Mutating a nanobody against a Mycobacterium kansasii monooxygenase

The most distinctive residue of this site is a helical arginine that meets aromatic and acidic side chains of the nanobody at once. It belongs to a luciferase-like monooxygenase family protein from Mycobacterium kansasii, and the sequence used may be just one domain. All structures and effects here are computed predictions, with no binding measurements behind them.

Target: MPSPRPPVLLGVNSVALASLAGARCDGVNVRLDHPRIGQFFDAARRARAASANAGVPFDISATTPMSEAALDPDGPAQRRLAELGGHRLILVS

Starting nanobody: QVKLEESGGGLVQAGRSLRLSCAASEHLSSLWAMGWFRQAPGKERESVAVIFIDDGSTSYADSVKGRFTISRDNAKKTLYLQMNSLKPEDTAVYYCAAQTSPNPYYASWGQGTQVTVSS

Predicted complex (target, then binder):
Amino acid sequence: MPSPRPPVLLGVNSVALASLAGARCDGVNVRLDHPRIGQFFDAARRARAASANAGVPFDISATTPMSEAALDPDGPAQRRLAELGGHRLILVS
Amino acid sequence: QVKLEESGGGLVQAGRSLRLSCAASEHLSSLWAMGWFRQAPGKERESVAVIFIDDGSTSYADSVKGRFTISRDNAKKTLYLQMNSLKPEDTAVYYCAAQTSPNPYYASWGQGTQVTVSS
Repeated sequence: MPSPRPPVLLGVNSVALASLAGARCDGVNVRLDHPRIGQFFDAARRARAASANAGVPFDISATTPMSEAALDPDGPAQRRLAELGGHRLILVS
Repeated sequence: QVKLEESGGGLVQAGRSLRLSCAASEHLSSLWAMGWFRQAPGKERESVAVIFIDDGSTSYADSVKGRFTISRDNAKKTLYLQMNSLKPEDTAVYYCAAQTSPNPYYASWGQGTQVTVSS
């Protein structure tokens, strides 16, 4: 059965927030062009693995502005996300 | 998938030591993380100790720091938990778990081994 509450994704801009997202939330989101995005994803993964929610699925996503390049499923934004081990790109206007 | 088999649990007096073993069906180098978890009756499962395979870094629950040590023997495909200075509140079923990828999801769990600490 799905949870009666909607999943919580936390948008983060620090290691502390990324770790909180991993341990306590259902996902983490970072802007794709953040220079420390890899560090934040890693912190979230490690915090998740060491938390009471270990073994519960966790969503790793990035946000980027809408553009022709970002809409391309084989474009540089999708390749960057794959390099980082993320699985979902969120486009914003 | 990866099969995990715990051993080494039992009844032990407070202040004594116990070592848990977890035999894996695959080489540990193929995994992303392994860990020990425990669940006492009526309580939620909690993380005890985790080792990240790529860099060997570890994470421990505050309640076990300085008393418990996670380690591994790659040749024997075995993860260990050395538990020193045991307390009655350490009484629980202990589970071994493994993640095969960086996705933060433990895909494999052992059946558990009971540790009972008497005062």

Numbering is sequential along each chain, with no antibody scheme. The arginine is target R46, on a helix that also offers R45, R48, A49 and A50, followed by a loop running through S51, A54, G55, P57 and F58. At the start, binder W32 and F52 lie against R46, while binder D54 and D55 form salt bridges to it. The framework and CDR3 reach the target's loop. Each trial mutates the incumbent, meaning the best design so far.

Trial 1 is Y106I in CDR3, and predicted binding is improved. The tyrosine hydrogen-bonds to the backbone of target A49 and rests on A49 and A54, whereas isoleucine makes no consistent contact. Those losses don't explain the gain, but Y106I joins the incumbent.

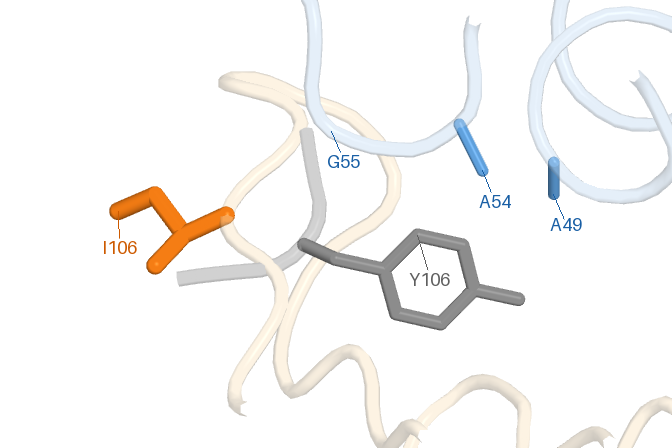
Y106I with target A49, A54 and G55, showing the old side chain in gray, the new one in orange and the target in blue. Here and below, any dashes link polar atoms that lie close in one sampled model; the discussion ignores those that don't recur across predictions.

Trial 2, Q99D in CDR3, is predicted to be severely damaging. Glutamine lies against target A49, and with aspartate the complex cannot be modelled reliably. A shorter, charged side chain is probably a poor partner for an alanine methyl group.

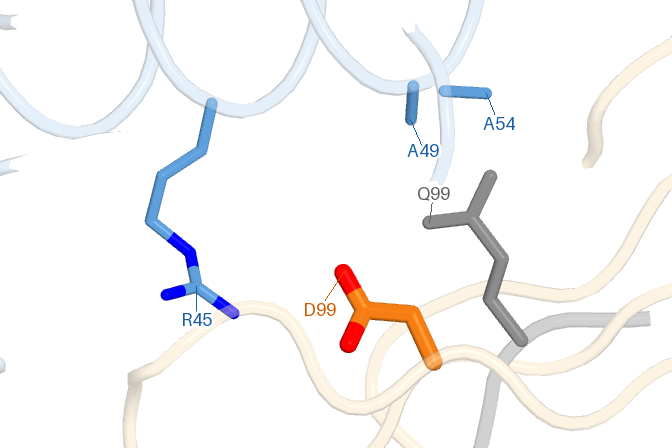
Q99D with target R45, A49 and A54.

In trial 3, F52L in CDR2, predicted affinity falls sharply. The phenyl ring covers target R46 and A49, and the leucine variant has no dependable placement. Leucine is hydrophobic too, but may miss the flat face that an aromatic ring offers an arginine.

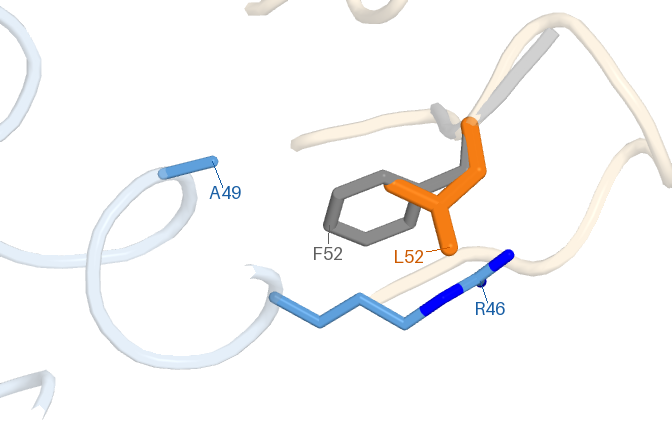
F52L overlaid on the earlier design's pose, with target R46 and A49.

Trial 4 combines S57G in CDR2 with P102N and I106T in CDR3, and predicted binding is greatly improved. Glycine gives up the serine's hydrogen bond to target R46, asparagine sits against target R45 as proline did, and threonine, like isoleucine, has no lasting contact. Elsewhere, binder P104 gains contact with target G55, and framework W109 with target A54. The nanobody may settle better onto the target's loop, though no single mutation can be credited. All three are carried forward.

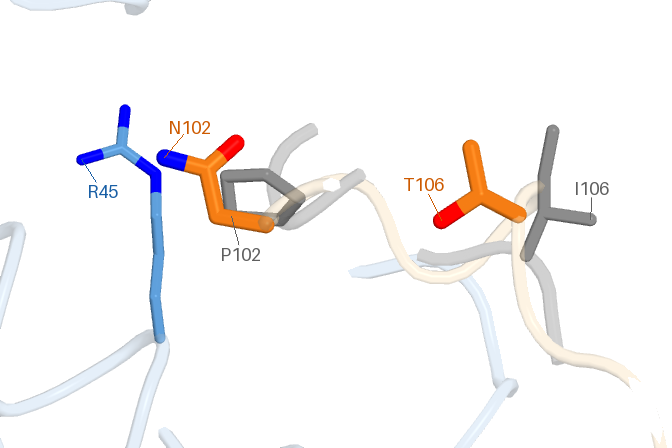
P102N and I106T with target R45.

Trial 5, Y105M in CDR3, is predicted to be advantageous. Both side chains touch target P57, so the contacts give no clear reason. Perhaps flexible methionine fits the proline ring more comfortably. This design becomes the incumbent.

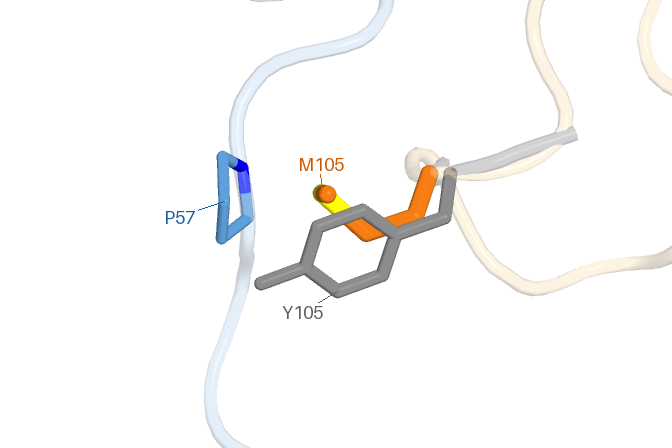
Y105M with target P57.

With M105I in trial 6, predicted binding is greatly reduced. Isoleucine leaves target P57 for R45, R48 and F58. Binder N103 now hydrogen-bonds to the backbone of target G85 and binder Q99 presses on target A49, but binder P104 loses target G55. Branching next to the backbone may force CDR3 into a less favorable arrangement, despite the new contacts.

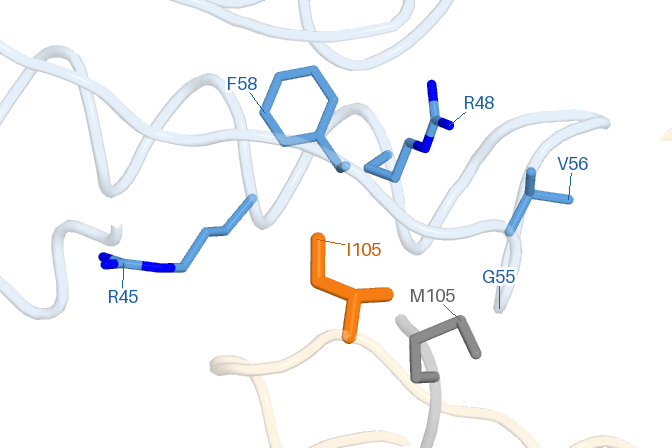
M105I with target R45, R48, G55, V56 and F58, the old binder overlaid on the new pose.

Trial 7 tries Q99D on the current incumbent, and predicted affinity falls steeply. Glutamine now only grazes target A49 and G55, yet aspartate again leaves the docking uncertain. That suggests a cost from the charge, or from disturbing CDR3, beyond any lost packing.

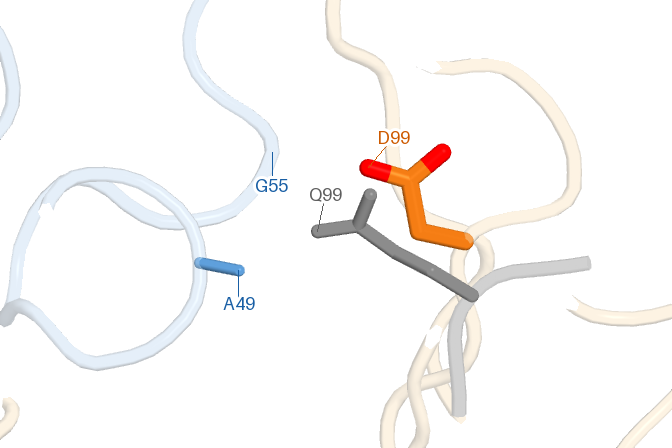
Q99D with target A49 and G55.

Trial 8, N102D, is predicted to be very damaging. Aspartate keeps the contact with target R45 and adds a salt bridge, while binder N103 finds hydrogen bonds to target G85 and H87. However, binder P104, M105 and W109 come away from target G55, P57 and A54, respectively. The ion pair seems to be bought at the expense of packing along the target's loop.

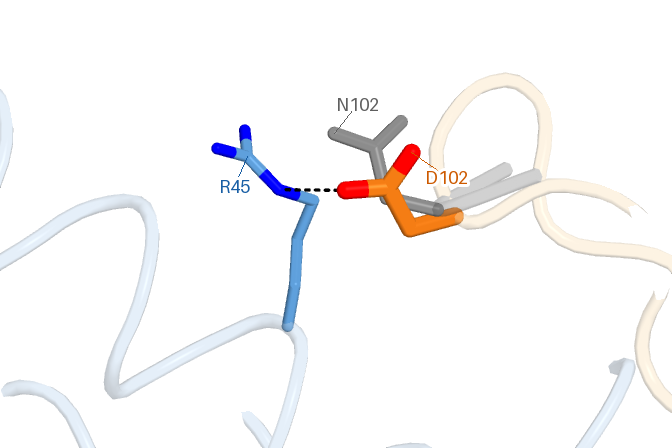
N102D with target R45.

Trial 9 brings together D55Y, Q99E and M105F, and predicted binding is much reduced. No credible complex emerges. The mutations remove a salt bridge to target R46, put an acid near target A49 and replace the methionine on target P57, so the blame cannot be divided.

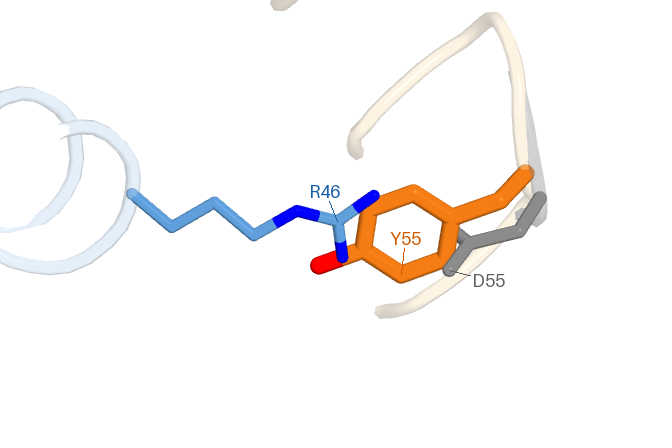
D55Y overlaid on the earlier design's pose, with target R46.

In trial 10, W32D in CDR1, predicted affinity falls a long way. Tryptophan spans target R45, R46 and A49, and without it the binding mode is unresolved. An acid might seem suited to two arginines, but it probably cannot replace the broad surface of the indole.

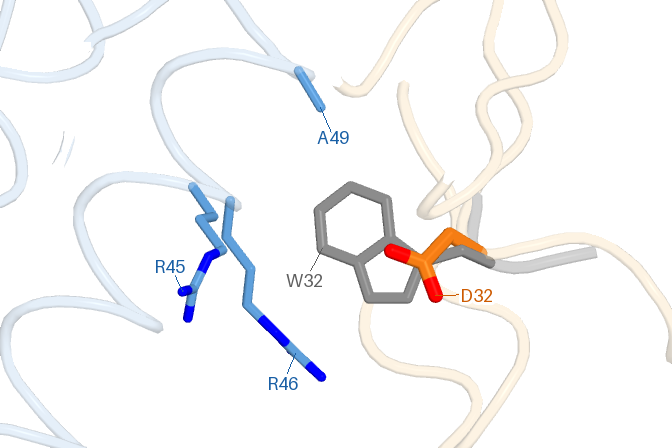
W32D overlaid on the earlier design's pose, with target R45, R46 and A49.

Trial 11, F52Y, is predicted to be highly damaging. The ring that covers target R46 and A49 gains only a hydroxyl, yet no trustworthy pose results. Taken with F52L, this suggests a snug spot that favors a ring but has no place for a polar tip.

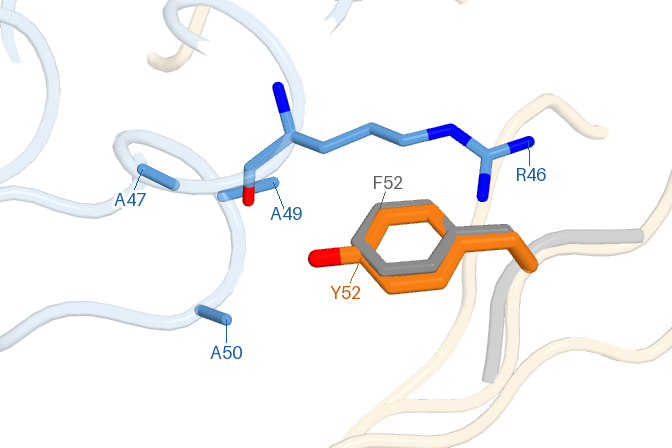
F52Y overlaid on the earlier design's pose, with target R46, A47, A49 and A50.

For P104L in CDR3, trial 12, predicted binding is strongly reduced. Proline rests on target G55, whereas leucine finds no stable partner, and binder W109 loses target A54 as well. Proline restricts the backbone, so it may be holding CDR3 in shape.

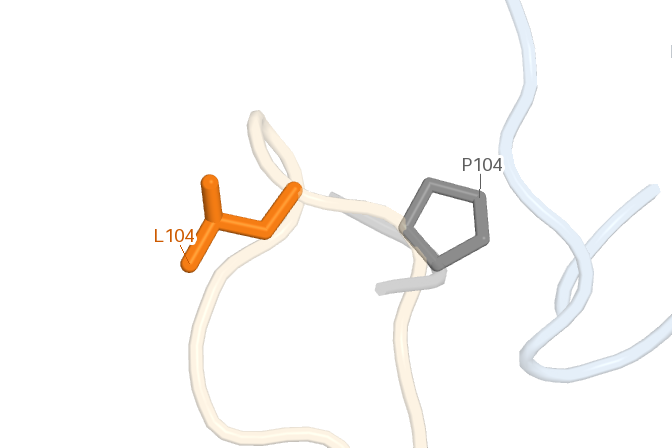
P104L, the old binder overlaid on the new pose, with no target residue near enough to draw.

Trial 13 makes N102Y, P104M and M105I together, and predicted affinity falls heavily. The CDR3 residues touching target R45, G55 and P57 all change, and the nanobody cannot be placed with confidence. M105I is already unfavorable alone, so little can be concluded about the other two.

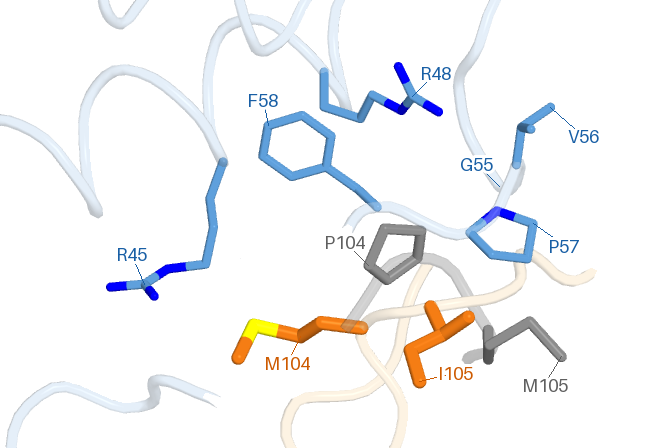
P104M and M105I with target R45, R48, G55, V56, P57 and F58.

Trial 14, D54L in CDR2, leaves predicted binding greatly reduced. Aspartate forms a salt bridge with target R46, and the leucine variant has no reliable pose. Leucine is similar in size but uncharged, which points to the charge pairing as what matters.

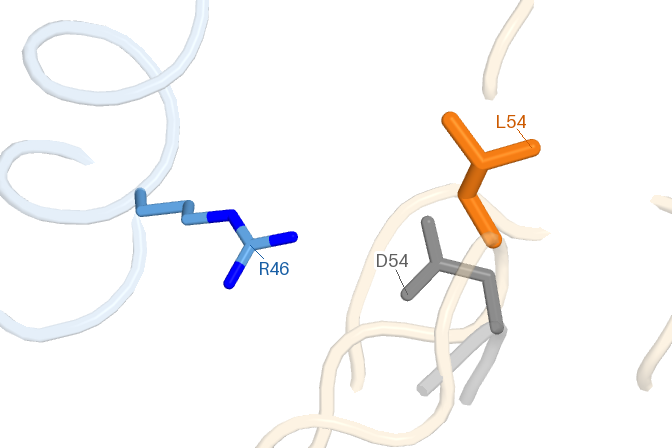
D54L with target R46.

In trial 15, W32F, D54S and D55R are predicted to be severely damaging as a set. The complex is again ill-defined. The ring over the helix shrinks, the acids paired with target R46 disappear, and a positive charge arrives beside it. Repulsion is plausible, but these effects are not separated.

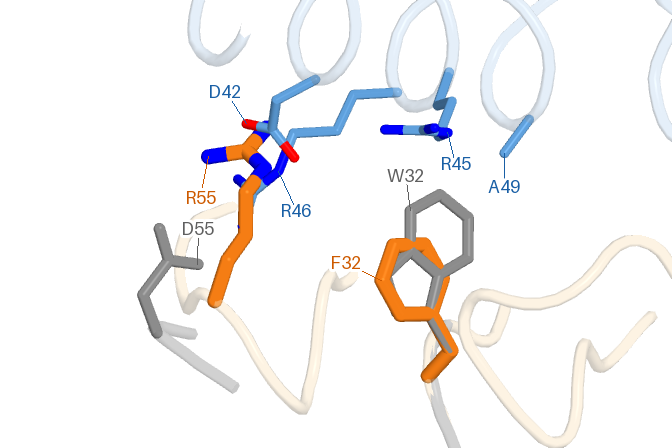
W32F and D55R overlaid on the earlier design's pose, with target D42, R45, R46 and A49.

With D54Y in trial 16, predicted affinity falls markedly. Tyrosine still hydrogen-bonds to target R46, but the salt bridge is gone and binder W32 loses its contact with that arginine. A neutral hydrogen bond from a bulky ring appears to be a poor substitute for the carboxylate.

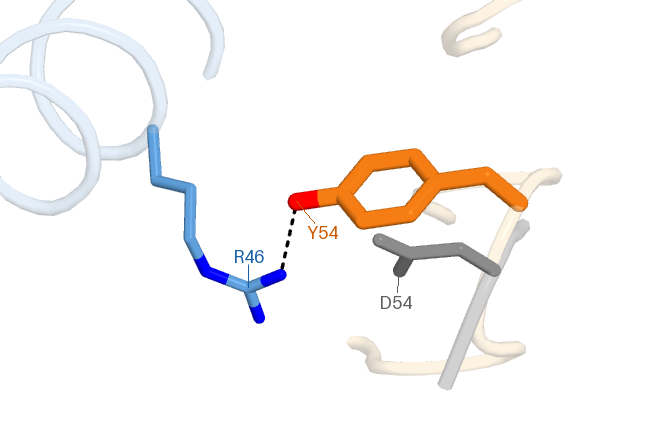
D54Y with target R46.

Trial 17 is P104V, and predicted binding is substantially reduced. Valine loses the proline's contact with target G55, and binder W109 again parts from target A54. Binder Q99 gains packing on target A49 and binder N102 a backbone hydrogen bond to target R45, without making up the loss. As with leucine, hydrophobicity seems no replacement for proline's geometry.

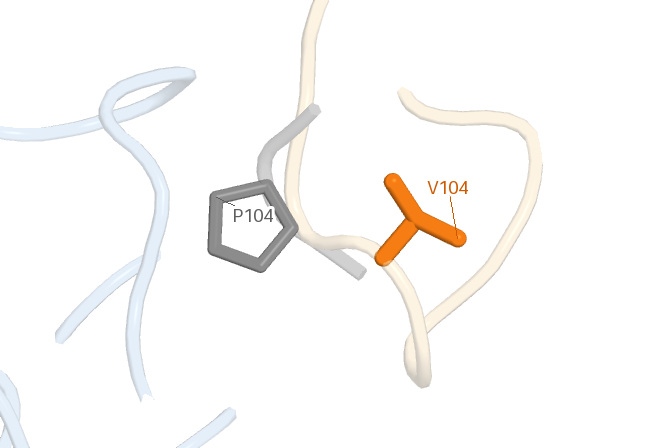
P104V, the old binder overlaid on the new pose, with no target residue near enough to draw.

Trial 18, with W32Y, F52Y and N102D, is predicted to be very damaging. These positions cover target R45, R46 and A49, and no convincing pose remains. F52Y and N102D are each unfavorable alone, so the effect of W32Y stays unknown.

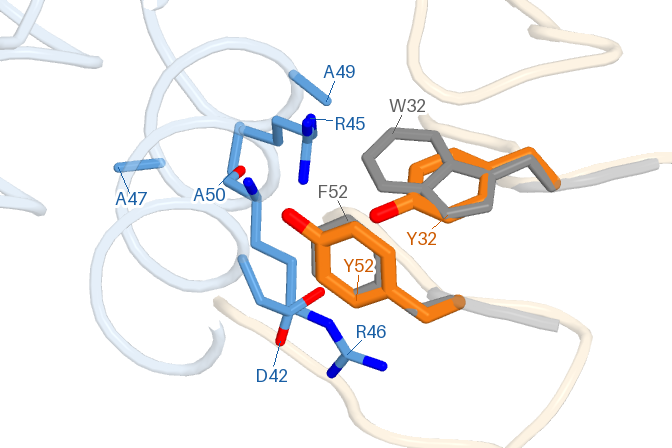
F52Y and W32Y overlaid on the earlier design's pose, with target D42, R45, R46, A47, A49 and A50.

The best design overall comes from trial 5 and differs from the start by S57G, P102N, Y105M and Y106T. Its predicted binding is greatly improved over the start, and its interface is modelled with confidence.

Final nanobody: QVKLEESGGGLVQAGRSLRLSCAASEHLSSLWAMGWFRQAPGKERESVAVIFIDDGGTSYADSVKGRFTISRDNAKKTLYLQMNSLKPEDTAVYYCAAQTSNNPMTASWGQGTQVTVSS

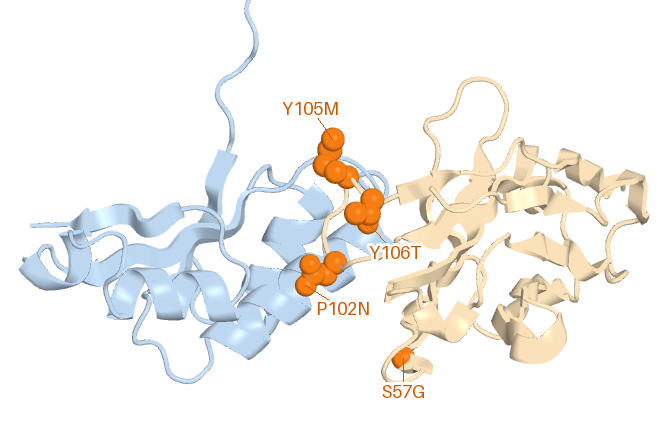
The whole final complex, with the target in pale blue, the binder in pale orange and side chains that differ from the start as orange spheres.

On the target's helix, the predictions favor aromatic cover and negative charge around R46. That means tryptophan at binder position 32, phenylalanine at 52 and aspartate at 54. Binder D55 also pairs with R46, though it is never changed alone. Against target R45, neutral asparagine at binder position 102 is preferred to an acid.

Along the target's loop, they favor close, uncharged packing: binder P104 on G55, M105 on P57 and W109 on A54. Binder F37 on target A54, S47 on target A50 and S51, and V50 on target A50 complete the interface but are untested. Binder position 106 needs no target contact of its own.

The changes to avoid are aspartate at binder positions 32, 99 or 102, leucine or tyrosine at 52 or 54, leucine or valine at 104, and isoleucine at 105. In these predictions, a new salt bridge or hydrogen bond does not pay when it comes with lost packing on the target's loop.